The target is a DNA-binding response regulator.

Target sequence: MAKKNILVIEDNHAILDVITLILESEAFNVAGLNKGADFIDHVQEFNPDVIIMDIMLPDIDGRVLLKELKETPSTSHIPVLMISARYNSTNYTLDGISADDFMAKPFNIDELMDKIYALLKK

Starting nanobody sequence: ELQLVESGGGLVQAGGSLTVSCAASGRTSSIHVMGWSRQAPGKERELVAVISSGGRPVYADTVKGRFTISRDNAKNTLYLQMNSLKPEDTAMYYCAAWDASDDKPLYWGQGTQVTVSG

The two are predicted to dock like this:
Amino acid sequence: MAKKNILVIEDNHAILDVITLILESEAFNVAGLNKGADFIDHVQEFNPDVIIMDIMLPDIDGRVLLKELKETPSTSHIPVLMISARYNSTNYTLDGISADDFMAKPFNIDELMDKIYALLKK
Amino acid sequence: ELQLVESGGGLVQAGGSLTVSCAASGRTSSIHVMGWSRQAPGKERELVAVISSGGRPVYADTVKGRFTISRDNAKNTLYLQMNSLKPEDTAMYYCAAWDASDDKPLYWGQGTQVTVSG
């Protein structure tokens, strides 16, 4: 059976390592990005089934990337879990564009996995 | 401030067992995930196990089946039971905690040495 692909965009290497370990333990293929540069190219190359994306990236606001993803026909279908330490589910949007789900940092392992499995069923 | 102190390291023969522990003190109410990393001489630090406050463990493939992570939330203490030890497990073992604070998502202890001979 083919493993599902999860792309994680998180600039904090320790947090990225934790998320990667958790997802790989659930038999996912995981790719990580530390910044937003070339985001759409990476998405098209990896073909993720779910994207986990931090709002606070060193080079760009993750919400700008979310807008670009949703406005690009070849990638607009990919579910996105936005994560943030600064925002909550009611105030994170930019230009009226919402992600498919949101998770506050810090998070626990069960919360992360519940949200990922829910997005995979959509 | 959050402090992490590891203990229980030592010398053990290949095939043997050892438990290391990590006591967390100070600002502990915000800890959601704890874990163990290790660094062998000349190698980069690698994450080997994590555990949530709810007790769900996750392991790296290199230790799965041999190591058991556990957590006593009442004592703010993290344990790593290491069985079937191999010389390749020789490393400084570091406790880690993910603080709820936005500014410091990860804390490390000073480490405890585990040396597997034979």

All structures and outcomes here are computed predictions of interface quality, and none has been checked by experiment.

The first design makes the swap Arg56Gly in the binder's CDR2 loop, where the arginine forms salt bridges with target Glu26 and Asp110 and rests against target Ile109. The ranking is essentially unchanged, so the starting sequence remains the current lead. Gly56 only grazes Ile109, but binder Ser52 now meets target Asn108 and hydrogen-bonds to the Ile109 backbone, while binder Gly54 forms a backbone-to-backbone hydrogen bond with Asp110. These additions may offset the lost salt bridges.

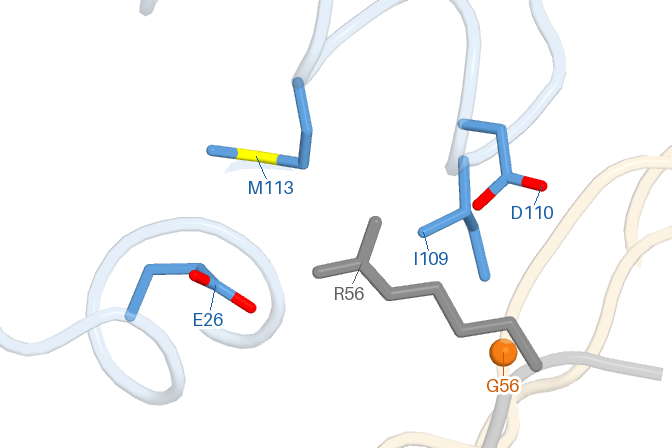
Arg56Gly is shown with the old side chain in gray, the new residue in orange, and target Glu26, Ile109, Asp110 and Met113 in blue. In every panel, a dashed line is a polar contact in that particular model; a bond that most other predictions lack is treated as absent in the text.

Val58Asp changes a CDR2 residue that nestles against target Leu21, Ile22 and Ile109. This design ranks worse. It cannot be placed reliably on the target, probably because a carboxylate is costly to strip of water among hydrophobic side chains.

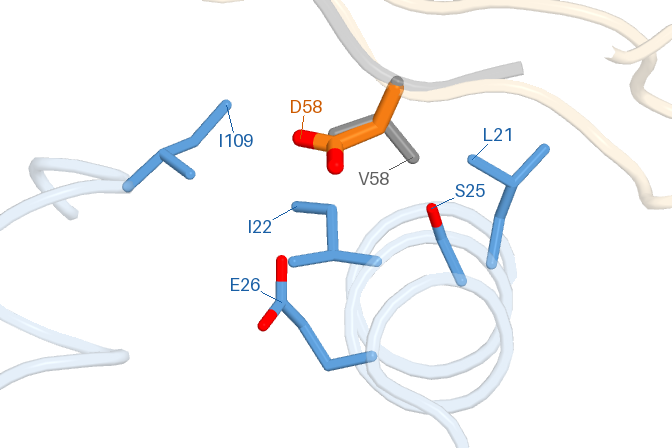
Val58Asp is shown with target Leu21, Ile22, Ser25, Glu26 and Ile109.

Val50Phe+Pro105Glu alters a CDR2 contact with target Leu21 and a CDR3 contact with target Ile15. The predicted effect is negative, and no dependable binding geometry emerges. The added bulk, the new charge or the loss of proline's rigidity could be responsible, and this design cannot separate them.

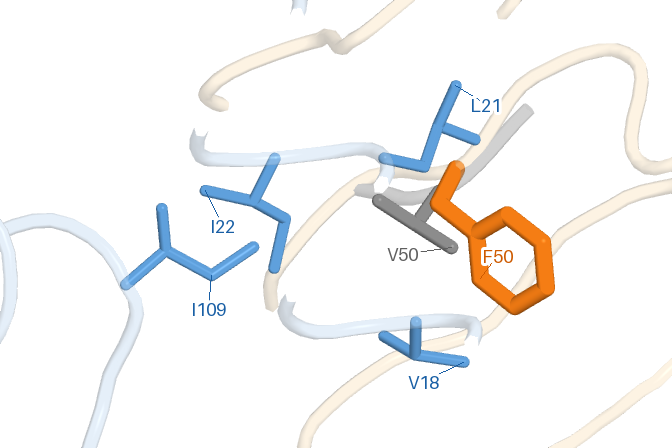
The Val50Phe swap is shown with target Val18, Leu21, Ile22 and Ile109.

Val58Glu returns to the valine beside target Leu21, Ile22 and Ile109. The result is a predicted loss, with the binder's placement uncertain. Glutamate reaches one carbon farther than aspartate, but its charge seems just as unsuited to this nonpolar patch.

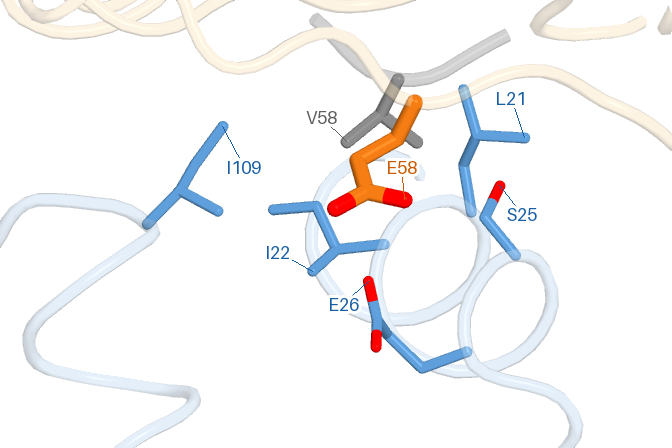
Val58Glu appears beside target Leu21, Ile22, Ser25, Glu26 and Ile109.

Ser52Asp replaces a small CDR2 residue lying against target Ile109. The swap is predicted to stabilize the complex, and this design becomes the current lead. Asp52 touches target Asn108 as well as Ile109 and hydrogen-bonds to the Ile109 backbone. A carboxylate is a good acceptor for a backbone NH, which likely explains why an acid suits this spot.

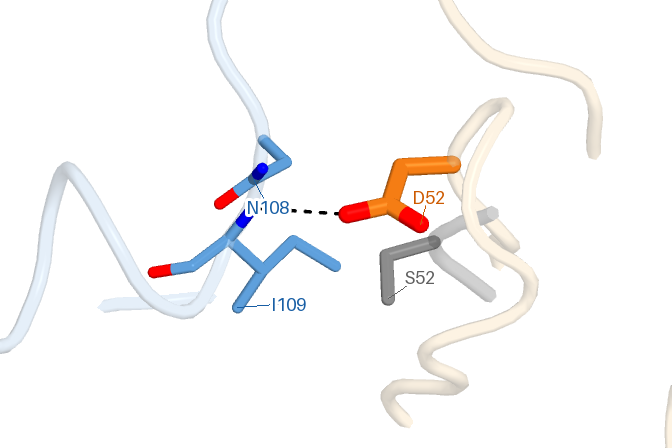
Ser52Asp is shown with target Asn108 and Ile109.

With Asp52 carried forward, Val50Phe alone replaces the valine that touches target Leu21. It ranks far worse and yields no trustworthy model of the complex. The likely reason is that the aromatic ring needs more room than this position offers, which may also have affected the earlier paired swap.

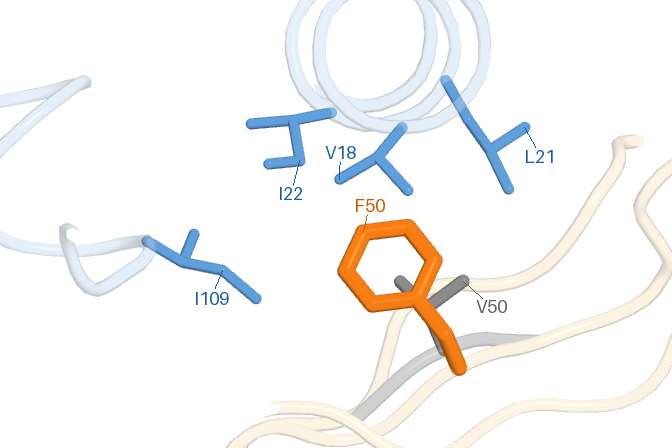
Val50Phe appears with target Val18, Leu21, Ile22 and Ile109.

Asp52Met exchanges the aspartate that contacts target Asn108 and bonds to the target backbone at Ile109. This is a predicted loss. Methionine keeps both neighbors and also reaches target Phe107, but the hydrogen bond disappears, and the extra contact apparently does not repay it.

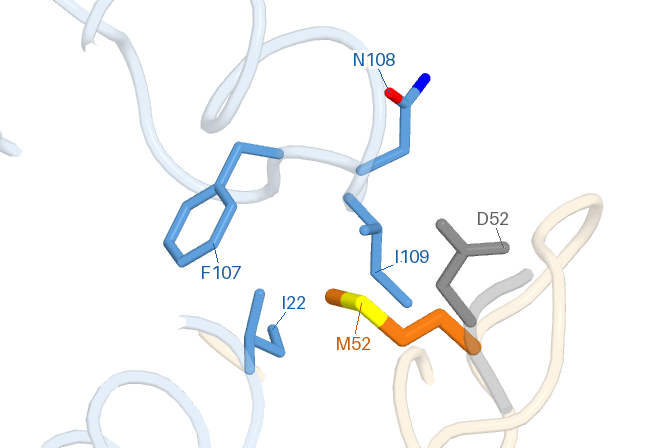
Asp52Met is shown with target Ile22, Phe107, Asn108 and Ile109.

Asp52Leu+Arg56Phe changes both the residue bonded to the target's Ile109 backbone and the one paired with target Glu26 and Asp110. The combination is predicted to destabilize the complex greatly, and its contacts cannot be assigned with confidence. Neither new side chain can make those polar interactions, a plausible cause, though each swap's share is unknown.

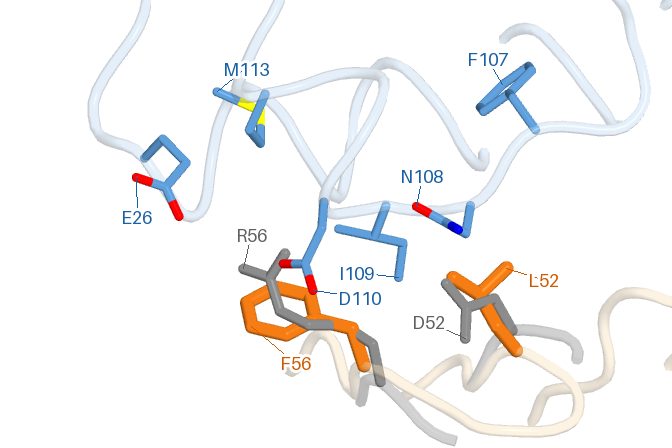
Asp52Leu+Arg56Phe is laid onto the earlier design's pose, with target Glu26, Phe107, Asn108, Ile109 and Asp110.

Asp102Glu lengthens a CDR3 side chain that has no consistent target contact in the current lead. The predicted effect is neutral, and Asp102 stays. Glutamate finds no regular partner either, so the extra reach seems to matter little.

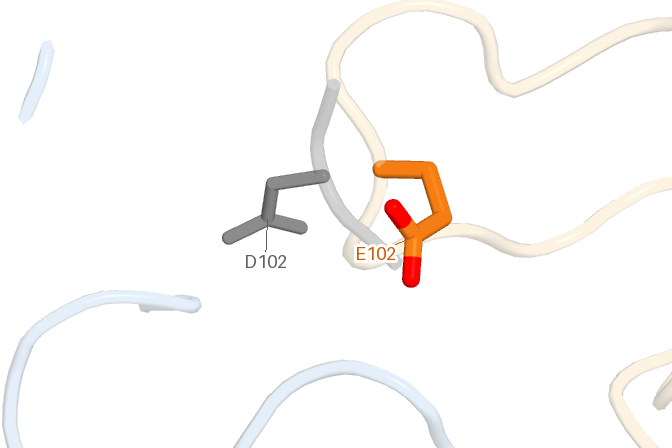
Asp102Glu is shown with the old binder laid onto the new pose and no target residue near enough to draw.

His32Arg moves to CDR1, where histidine lies against target Pro106 and Phe107 and hydrogen-bonds to the Phe107 backbone. The design ranks worse. Arginine retains only the Pro106 contact, suggesting that its long, flexible chain cannot reproduce the fit of a ring.

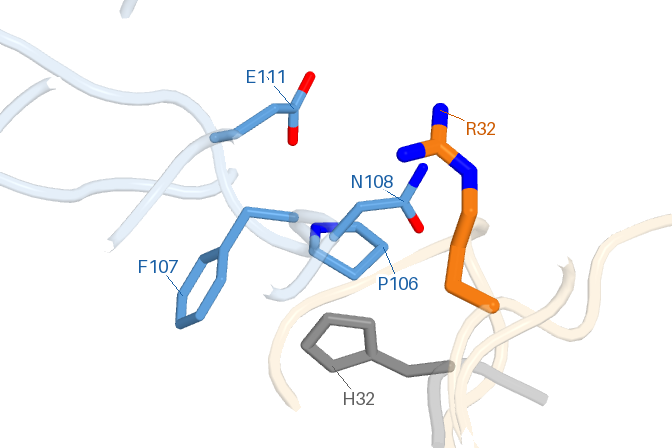
His32Arg is shown with target Pro106, Phe107, Asn108 and Glu111.

Asp52Val puts a branched side chain where aspartate meets target Asn108 and Ile109. Its predicted effect is negative. Valine touches only Ile109 and makes no backbone hydrogen bond. Together with the methionine result, this suggests that the polar interaction matters more here than hydrophobic surface.

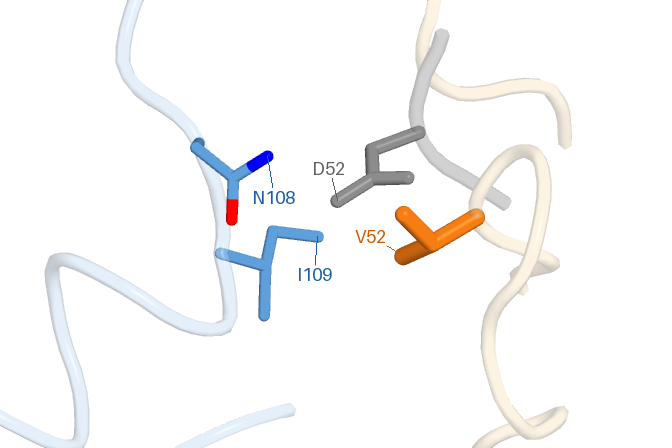
Asp52Val appears beside target Asn108 and Ile109.

His32Trp revisits the histidine next to target Pro106 and Phe107. The outcome is a large predicted gain, and the current lead now carries Trp32 and Asp52. Tryptophan preserves both contacts and the bond to the Phe107 backbone while extending to target Ile15 and Val18. Binder Pro105 also picks up target Asn12. The broader ring probably fills the space between the target's loop and helix, burying nonpolar surface without giving up a hydrogen bond.

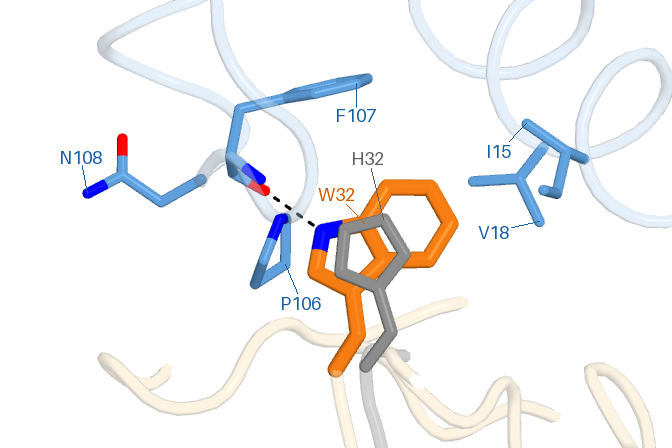
His32Trp is shown with target Ile15, Val18, Pro106, Phe107 and Asn108.

Pro105Thr replaces the CDR3 proline now resting on target Asn12. The design ranks about level and is not kept. Threonine merely brushes Asn12, so that contact appears to contribute little.

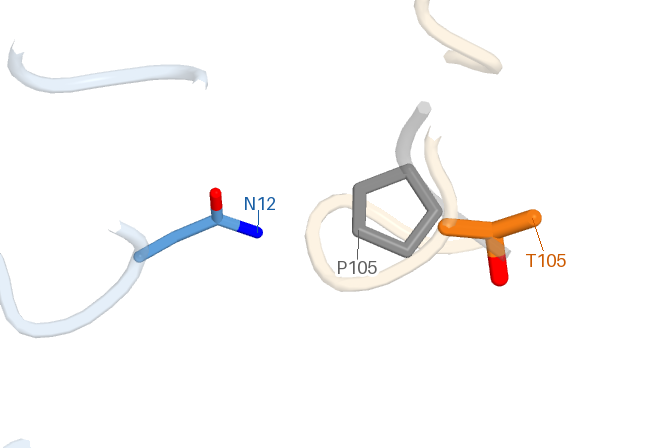
Pro105Thr is shown with target Asn12.

Trp98Tyr changes a CDR3 ring that covers target Ala14 and Val18 and hydrogen-bonds to the Ala14 backbone. There is no appreciable predicted change, and Trp98 remains. Tyrosine covers the same residues without the bond, suggesting that the ring's packing is the main contribution here.

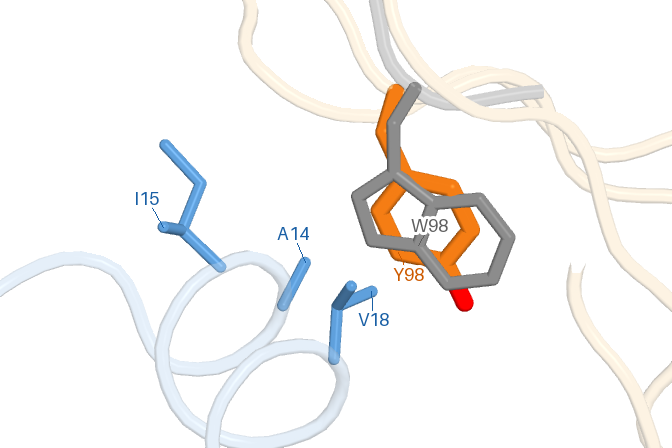
Trp98Tyr appears with target Ala14, Ile15 and Val18.

Arg56Lys exchanges the arginine that bridges to target Glu26 and Asp110 and leans on target Ile109. The ranking holds steady, leaving the current lead in place. Lysine keeps the Ile109 contact and the Asp110 salt bridge, so the link to Glu26 seems dispensable.

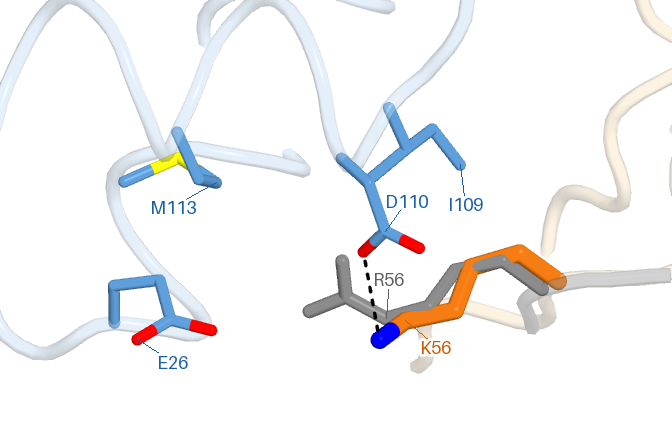
Arg56Lys is shown with target Glu26, Ile109, Asp110 and Met113.

Val58Ile adds one carbon to the side chain seated against target Leu21, Ile22 and Ile109. It is predicted to destabilize the complex. Isoleucine keeps those neighbors and adds target Ser25, so the contacts alone do not explain the loss. Crowding in an already snug site is one possibility.

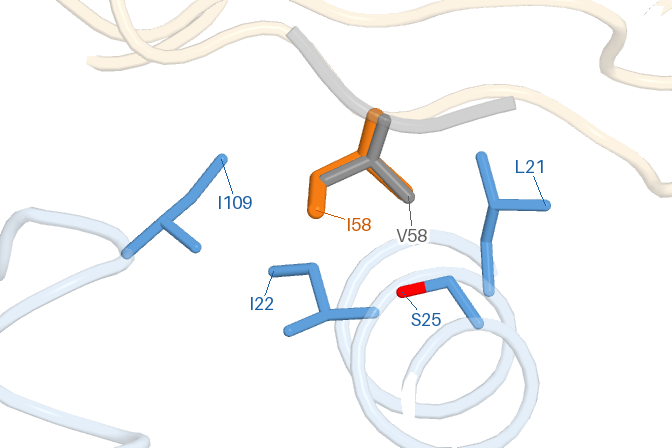
Val58Ile appears beside target Leu21, Ile22, Ser25 and Ile109.

Tyr59Phe removes the hydroxyl from a CDR2 residue that only skims target Leu21 and Ser25. Neither a gain nor a loss is predicted, and Tyr59 stays. Phenylalanine makes the same faint contacts, consistent with a peripheral position where the hydroxyl does little.

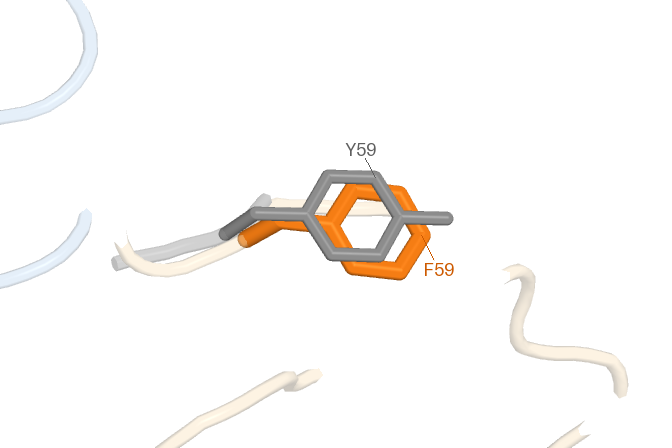
Tyr59Phe is shown with no target residue close enough to draw.

Lys104Met+Pro105Lys changes adjacent CDR3 residues: the lysine has no lasting target contact, and the proline touches target Asn12. This design ranks better and becomes the current lead. Met104 settles against target Ile15, Lys105 and Pro106, while the binder's new Lys105 has no consistent partner. Methionine's nonpolar packing is a plausible source of the gain, but replacing proline may also let the loop adjust, and neither swap is tested alone.

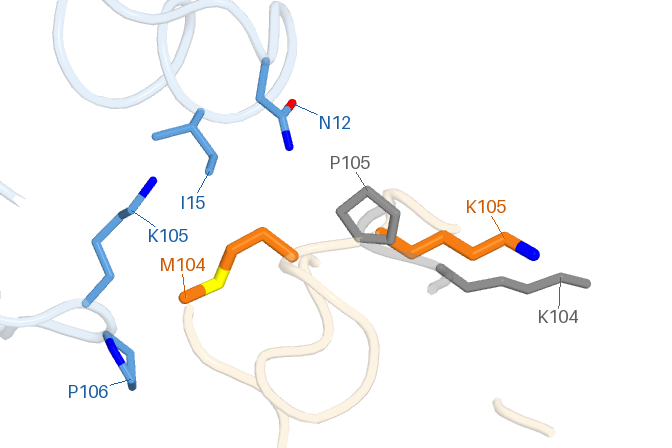
Lys104Met+Pro105Lys is shown with the old binder laid onto the new pose, beside target Asn12, Ile15, Lys105 and Pro106.

The best design overall therefore carries His32Trp+Ser52Asp+Lys104Met+Pro105Lys. It ranks far better than the start, and its interface is predicted with confidence.

Final nanobody sequence: ELQLVESGGGLVQAGGSLTVSCAASGRTSSIWVMGWSRQAPGKERELVAVIDSGGRPVYADTVKGRFTISRDNAKNTLYLQMNSLKPEDTAMYYCAAWDASDDMKLYWGQGTQVTVSG

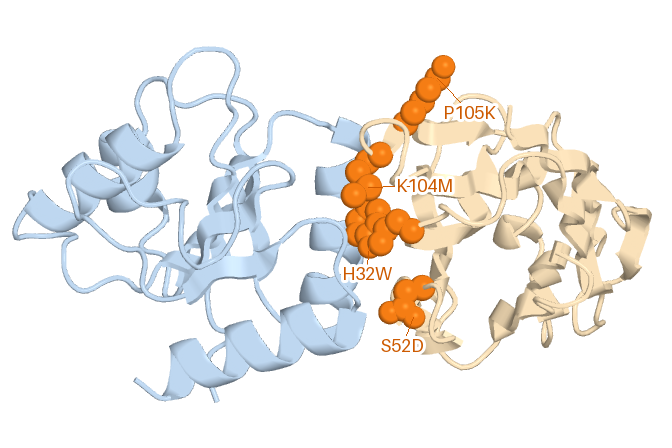
The whole final complex is shown with the target in pale blue, the binder in pale orange, and the side chains that differ from the start as orange spheres.

Against this target, the predictions favor well-fitted nonpolar side chains over its helical face, together with hydrogen bonds to its backbone at Phe107 and Ile109. At binder position 32, they prefer tryptophan, which spans target Ile15, Val18, Pro106 and Phe107 while keeping the Phe107 bond. At position 52, they prefer aspartate as a short hydrogen-bond acceptor. Compact valines suit positions 50 and 58 around target Leu21, and either tryptophan or tyrosine serves at 98. Methionine at binder position 104 is favored when paired with lysine at 105. Arginine or lysine at 56 can pair with target Asp110, although glycine is tolerated in a model where neighboring residues add hydrogen bonds. Conservative swaps at 59 and 102 make little difference.

The predictions disfavor an acid or even the slightly larger isoleucine at binder position 58, phenylalanine at 50, arginine at 32, and hydrophobic replacements at 52 that give up the hydrogen bond to the target's backbone.